The target is a type II toxin-antitoxin system VapC family toxin from the DPANN group.

Target sequence: MKQKYYLDTCIWRDYYENRSDKFRPLGEWALELLNLIIKNKDEILVSELVIKELGTEYSKGRIKDLFEINGVTILFIPTLQQQRFEAIKLSQKRKVHASDALHAVLARDNKAILVSRDNHFLELLDIVDVKKPEDLI

Starting binder sequence: DELQEMVIDILKSIIQYSEKQLENYKEQLKKMPSDSEKARETREEIERLERDIRRRKRNLAELEREYEEDRRRRRSGGGRRQ

A model of the two together, with the target as the first chain:
Amino acid sequence: MKQKYYLDTCIWRDYYENRSDKFRPLGEWALELLNLIIKNKDEILVSELVIKELGTEYSKGRIKDLFEINGVTILFIPTLQQQRFEAIKLSQKRKVHASDALHAVLARDNKAILVSRDNHFLELLDIVDVKKPEDLI
Amino acid sequence: DELQEMVIDILKSIIQYSEKQLENYKEQLKKMPSDSEKARETREEIERLERDIRRRKRNLAELEREYEEDRRRRRSGGGRRQ
């Protein structure tokens, strides 16, 4: 049975910047999770929202480089209008940012574990399974 | 829109990268004794990568259809006839 993982943007940043010898503990845990996903032949899901958020910090070329990883299946998921509406409602009801709510809705609807260190997701634990990389290793 | 085009470009780049790796594995296999353990492992990796490429190409086709329908809906919203 293949497990699906939805990595939020900060996890991608931790992995990418580990290549520059910064944030080693956090980046090493992200790398170990990636290696586990590769070993288990699991899947990583990437949304338009993750690409948009990465685009605020990284060029298109660097984002392409980031996703060219041997041995892992990375799939891109569309964002549906109903998911955007639900995220807005959740954001208002739970008093969380709309982007965090959308990450949670996307991960839930794709039956993925949301991988994140962001404590804002504590408000959404009834909706989505949230784990830190080190909790999955 | 530009975000959708960026997503499509990235996925195409990943597929091209995977196809290049597949070609590299096939070239490595030609240089191995056919009954070696390393040749067996390489054939298994080739099969895995071929399945992965097919899955990513299906993902690309799905996204292209979704995004084309979205663009069509946006273009026809102001000029639609009943």

All structures here were modeled, so every effect on binding is a prediction rather than a measurement.

## Design 1: position 7

With leucine in place of the binder's Val7, predicted affinity fell sharply. Valine, in helix 1, had rested against the target's Glu48, Ile51 and Phe76, whereas the variant could not be placed reliably. The site may have been too snug for a longer side chain. The starting design remained the current lead.

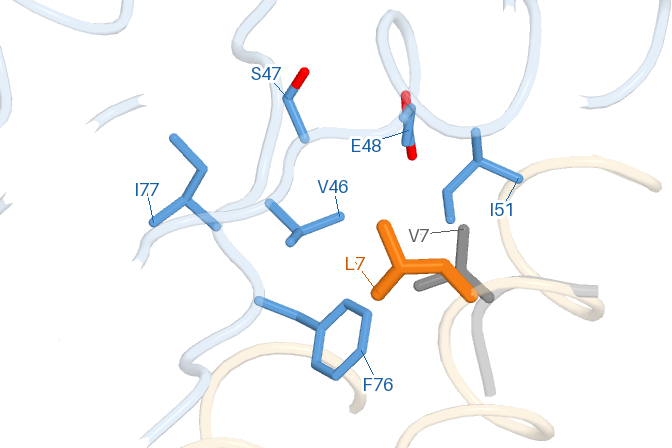
Leucine in place of binder Val7 near Glu48, Ile51 and Phe76, with the old side chain gray, the new one orange and target residues blue. Each close-up shows one of several predicted models, with close polar atoms joined by dashes; a bond that most other predictions lack is treated as absent in the text.

## Design 2: positions 10 and 52

Glutamate in place of Ile10 and proline in place of Asp52 greatly reduced predicted binding, and both were dropped. No dependable complex emerged. Ile10 had sat among the target's Ile51, Ile63, Phe67 and Phe76, while Asp52, in helix 2, had hydrogen-bonded to target Thr73. Burying a charge is costly and proline disrupts helices, so either could have been responsible.

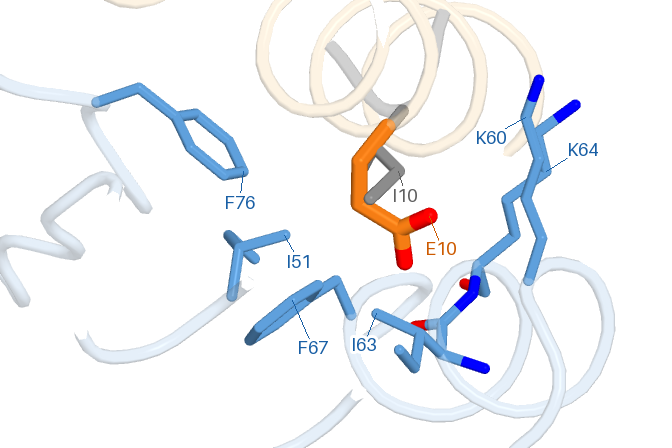
Glutamate in place of binder Ile10, overlaid on the earlier pose near target Ile51, Ile63, Phe67 and Phe76.

## Design 3: positions 48 and 80

Computed binding went up with glutamine in place of Arg48 and proline in place of Arg80. Arg48, in helix 2, had held its positive charge near the target's Lys41, which the neutral glutamine only grazed. Binder position 80, in a loop, made no lasting contact in either form. Relief of repulsion was a plausible explanation, although the substitutions were not separated. This became the current lead.

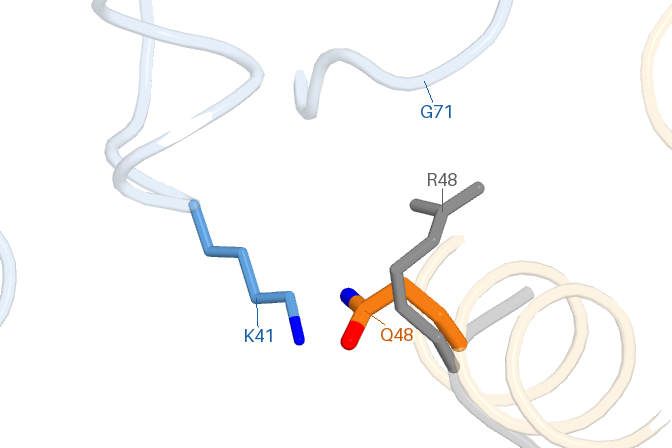
Glutamine in place of binder Arg48, with target Lys41 and Gly71.

## Design 4: positions 11 and 63

Carrying isoleucine in place of Leu11 and tryptophan in place of Leu63, this design was predicted to bind much more weakly and was set aside. Isoleucine kept the helix 1 contact with target Phe76. In helix 2, Leu63 had touched the target's Phe76 and Pro78; tryptophan also reached Glu48 and Ile77 and hydrogen-bonded to the Phe76 backbone. However, the binder's Val7 and Tyr67 lost their hold on target Glu48, suggesting that the large ring may have crowded its neighbors.

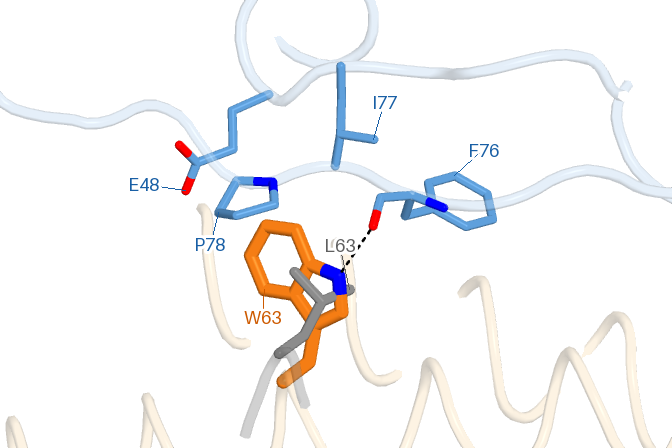
Tryptophan in place of binder Leu63, with target Glu48, Phe76, Ile77 and Pro78.

## Design 5: positions 3 and 63

Lysine in place of Leu3, together with valine in place of Leu63, was predicted to impair binding severely. Near the start of helix 1, Leu3 had lain against the target's Glu48, Ile51 and Lys52, but lysine merely brushed Lys52. Valine scarcely reached target Phe76. Although binder Ile10 gained contact with target Phe67, Val7 pulled away from target Glu48 and Phe76. Looser packing probably accounted for the loss, and neither substitution was kept.

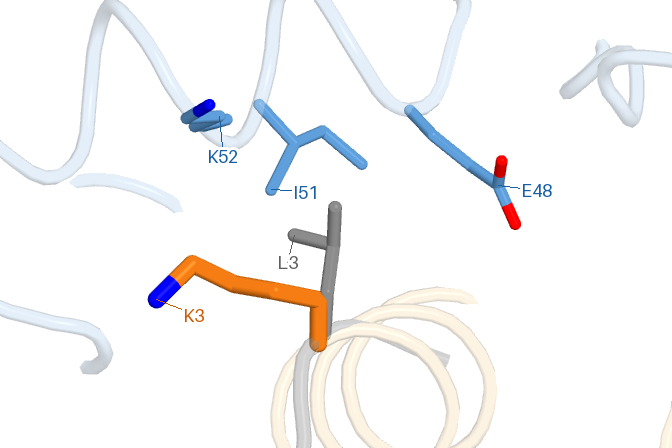
Lysine in place of binder Leu3, with target Glu48, Ile51 and Lys52.

## Design 6: position 6

Leucine in place of Met6 left predicted binding essentially unchanged. Both side chains extended from helix 1 to the target's Ile51 and Lys60, so either hydrophobic shape seemed adequate. The current lead retained methionine.

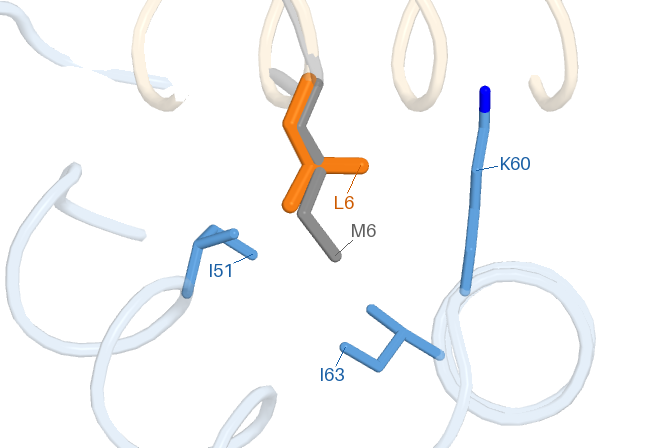
Leucine in place of binder Met6, with target Ile51, Lys60 and Ile63.

## Design 7: positions 13 and 63

Predicted affinity dropped steeply with aspartate in place of Ser13 and phenylalanine in place of Leu63. Ser13, in helix 1, had touched target Lys64, and Leu63 had met target Phe76 and Pro78. The variant had no trustworthy pose to explain the result. Aspartate might have been repelled by the nearby target Glu68, or phenylalanine might have fitted poorly. Both were discarded.

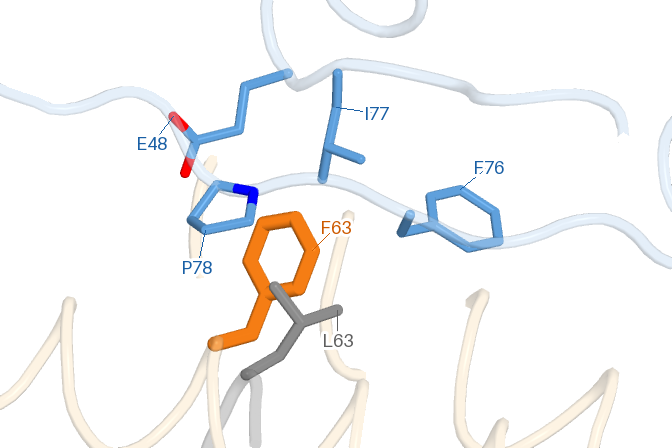
Phenylalanine in place of binder Leu63, with target Glu48, Phe76, Ile77 and Pro78.

## Design 8: positions 14 and 59

With valine in place of Ile14 and leucine in place of Asn59, computed binding went far down, and the current lead stood. The binding mode became uncertain. Ile14, in helix 1, had contacted the target's Phe67 and Phe76. Asn59, in helix 2, had rested on target Leu75 and Phe76 and hydrogen-bonded to the latter's backbone. Valine has less reach and leucine's side chain cannot form that bond, so both could have contributed.

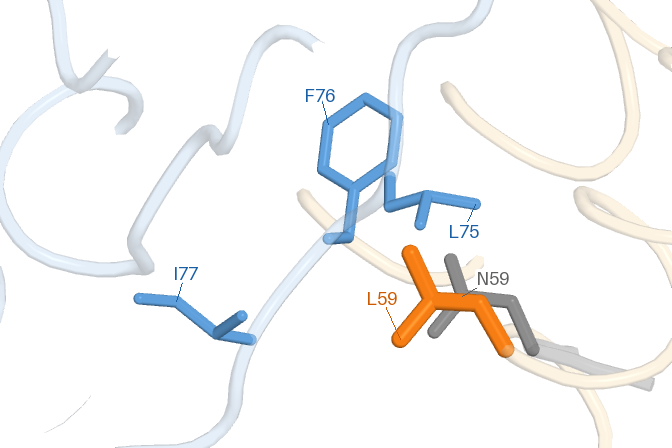
Leucine in place of binder Asn59, overlaid on the earlier pose near target Leu75, Phe76 and Ile77.

## Design 9: position 66

Phenylalanine in place of Glu66 was predicted to improve binding. From late in helix 2, glutamate had touched only target Pro78, whereas the ring covered both Pro78 and Leu80, a nonpolar surface that probably suited it better. Elsewhere, binder Ile10 gained contact with target Phe67, and binder Tyr17 with target Asn70. This design became the current lead.

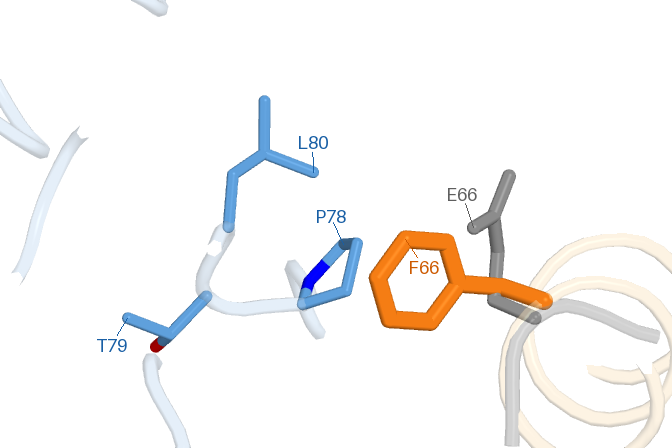
Phenylalanine in place of binder Glu66, with target Pro78, Thr79 and Leu80.

## Design 10: positions 48 and 66

Arginine in place of Gln48 and glutamate in place of Phe66 restored two starting residues, and predicted binding was much reduced. Arginine skimmed target Gly71, where glutamine had skimmed Lys41. Glutamate kept target Pro78 but lost Leu80, and binder Tyr17 left target Asn70. New contacts from binder Ile10 and Arg56 evidently did not compensate. The result agreed with the value of covering Leu80, and Gln48 and Phe66 stayed.

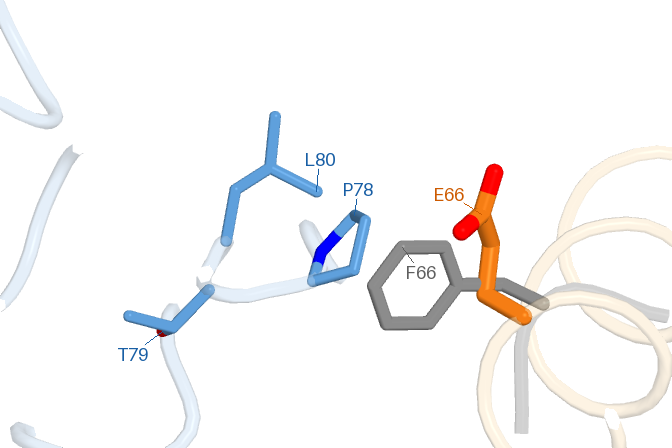
Glutamate in place of binder Phe66, with target Pro78, Thr79 and Leu80.

## Design 11: positions 3 and 56

Predicted affinity held about level with arginine in place of Leu3 and tyrosine in place of Arg56. The new arginine lost the target's Glu48 and Ile51, still touched Lys52, and brought positive charge near Lys52 and Arg84. In helix 2, tyrosine preserved Arg56's hydrogen bond to the target's Val72 backbone, while adding packing and a backbone hydrogen bond at Ile74. A gain may have offset a loss, or both effects may have been small. Neither was adopted.

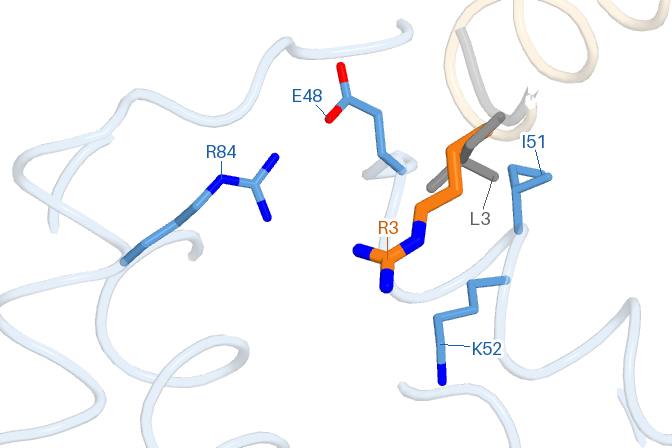
Arginine in place of binder Leu3, with target Glu48, Ile51, Lys52 and Arg84.

## Design 12: positions 10 and 63

Lysine in place of Ile10 with alanine in place of Leu63 gave far weaker predicted binding and was not carried forward. No convincing pose was found. Lysine would have brought charge into Ile10's hydrophobic site, near target Lys60 and Lys64, and alanine would have removed most of Leu63's packing against target Phe76 and Pro78. Their separate costs remained unknown.

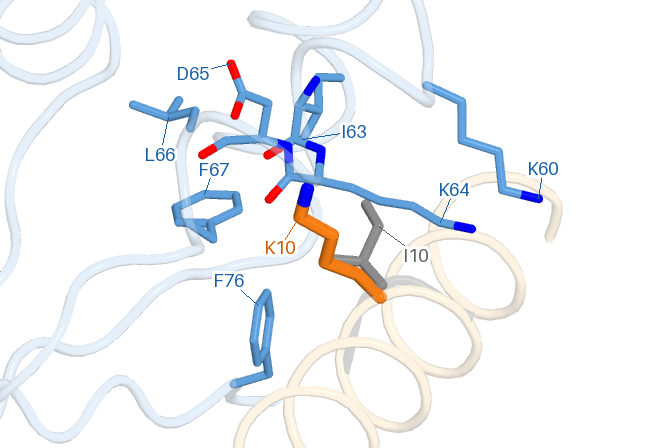
Lysine in place of binder Ile10, overlaid on the earlier pose near target Lys60, Ile63, Lys64, Phe67 and Phe76.

## Design 13: positions 17 and 59

Histidine in place of Tyr17 and glycine in place of Asn59 sent computed binding down sharply. Tyr17, in helix 1, had touched target Glu68 and Asn70 and hydrogen-bonded to Asn70; histidine kept only Glu68. Glycine lost all of Asn59's contacts with target Leu75 and Phe76, and binder Leu63 also slipped off Phe76. Lost contacts, perhaps with a helix loosened by glycine, were the likely cause. The current lead was retained.

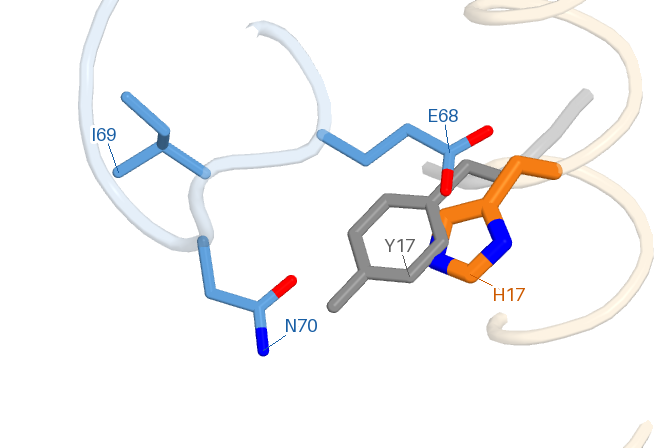
Histidine in place of binder Tyr17, with target Glu68, Ile69 and Asn70.

## Design 14: position 17

With phenylalanine in place of Tyr17, predicted binding stayed about the same. The ring still lay against target Glu68 and Asn70, without the hydrogen bond to Asn70, while binder Ser13 gained one to target Glu68. The hydroxyl therefore appeared dispensable, though the current lead kept tyrosine.

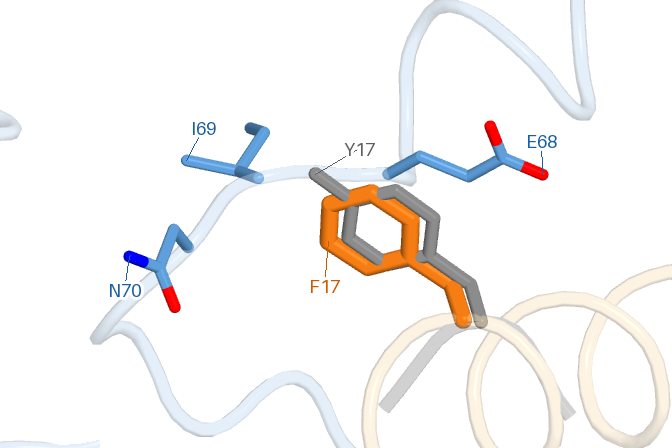
Phenylalanine in place of binder Tyr17, with target Glu68, Ile69 and Asn70.

## Design 15: positions 52 and 56

A design with asparagine in place of Asp52 and methionine in place of Arg56 was predicted to bind more tightly. Asparagine kept the hydrogen bond to target Thr73 and added one to the Gly71 backbone, plausibly because an amide can donate where a carboxylate cannot. Methionine exchanged arginine's bond to the target's Val72 backbone for packing on Thr73 and Ile74. The binder's Ile14, Tyr17 and Gln21 gained contacts with target Ile74, Ile69 and Asn70 respectively, though Tyr17 lost its hydrogen bond. Neither substitution could be credited alone, and both entered the current lead.

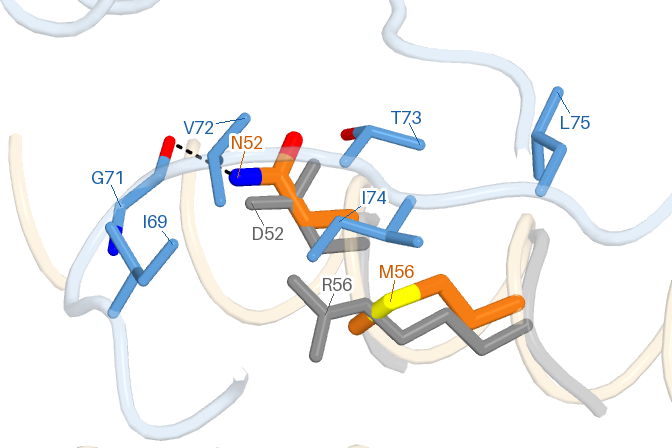
Asparagine in place of binder Asp52 and methionine in place of Arg56, with target Gly71, Val72, Thr73 and Ile74.

## Design 16: position 10

Glutamine in place of Ile10 made little difference to predicted affinity. It kept the target's Phe67 and Phe76 but lost Ile51 and Ile63, and binder Asp9 lost its salt bridges to target Lys60 and Lys64. The contacts did not explain this tolerance. A neutral polar residue was apparently acceptable here, but isoleucine was retained.

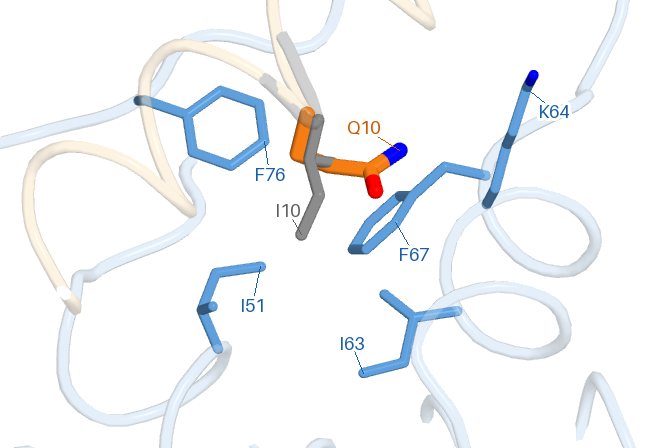
Glutamine in place of binder Ile10, with target Ile51, Ile63, Lys64, Phe67 and Phe76.

## The final design

Design 15 was the best overall and was predicted to bind far more tightly than the start, with a confidently modeled interface. It carried Gln48, Asn52, Met56, Phe66 and Pro80.

Final binder sequence: DELQEMVIDILKSIIQYSEKQLENYKEQLKKMPSDSEKARETREEIEQLERNIRRMKRNLAELERFYEEDRRRRRSGGGPRQ

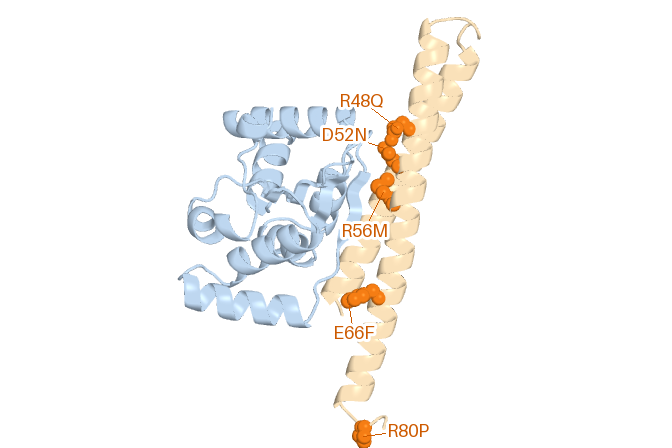
The final complex, with the target pale blue, the binder pale orange and side chains that differ from the start as orange spheres.

The predictions favored nonpolar packing from helix 1 around the target's Ile51, Phe67 and Phe76, supplied by Val7, Ile10, Leu11 and Ile14. Binder position 6 accepted methionine or leucine, position 10 tolerated glutamine, and position 17 accepted tyrosine or phenylalanine against the target's loop at Glu68 to Asn70.

Along helix 2, they favored neutral Gln48 beside target Lys41, Asn52 and Asn59 for hydrogen bonds to the target's backbone, methionine at 56 over target Thr73 and Ile74, and leucine at 63 by target Pro78. Phenylalanine at 66, covering target Pro78 and Leu80, was the only gain isolated to one substitution.

The clearest thing to avoid was leucine at binder position 7. Charge at 10, proline at 52, and replacing Asn59 or Leu63 also accompanied large predicted losses, although each was tested only alongside another substitution.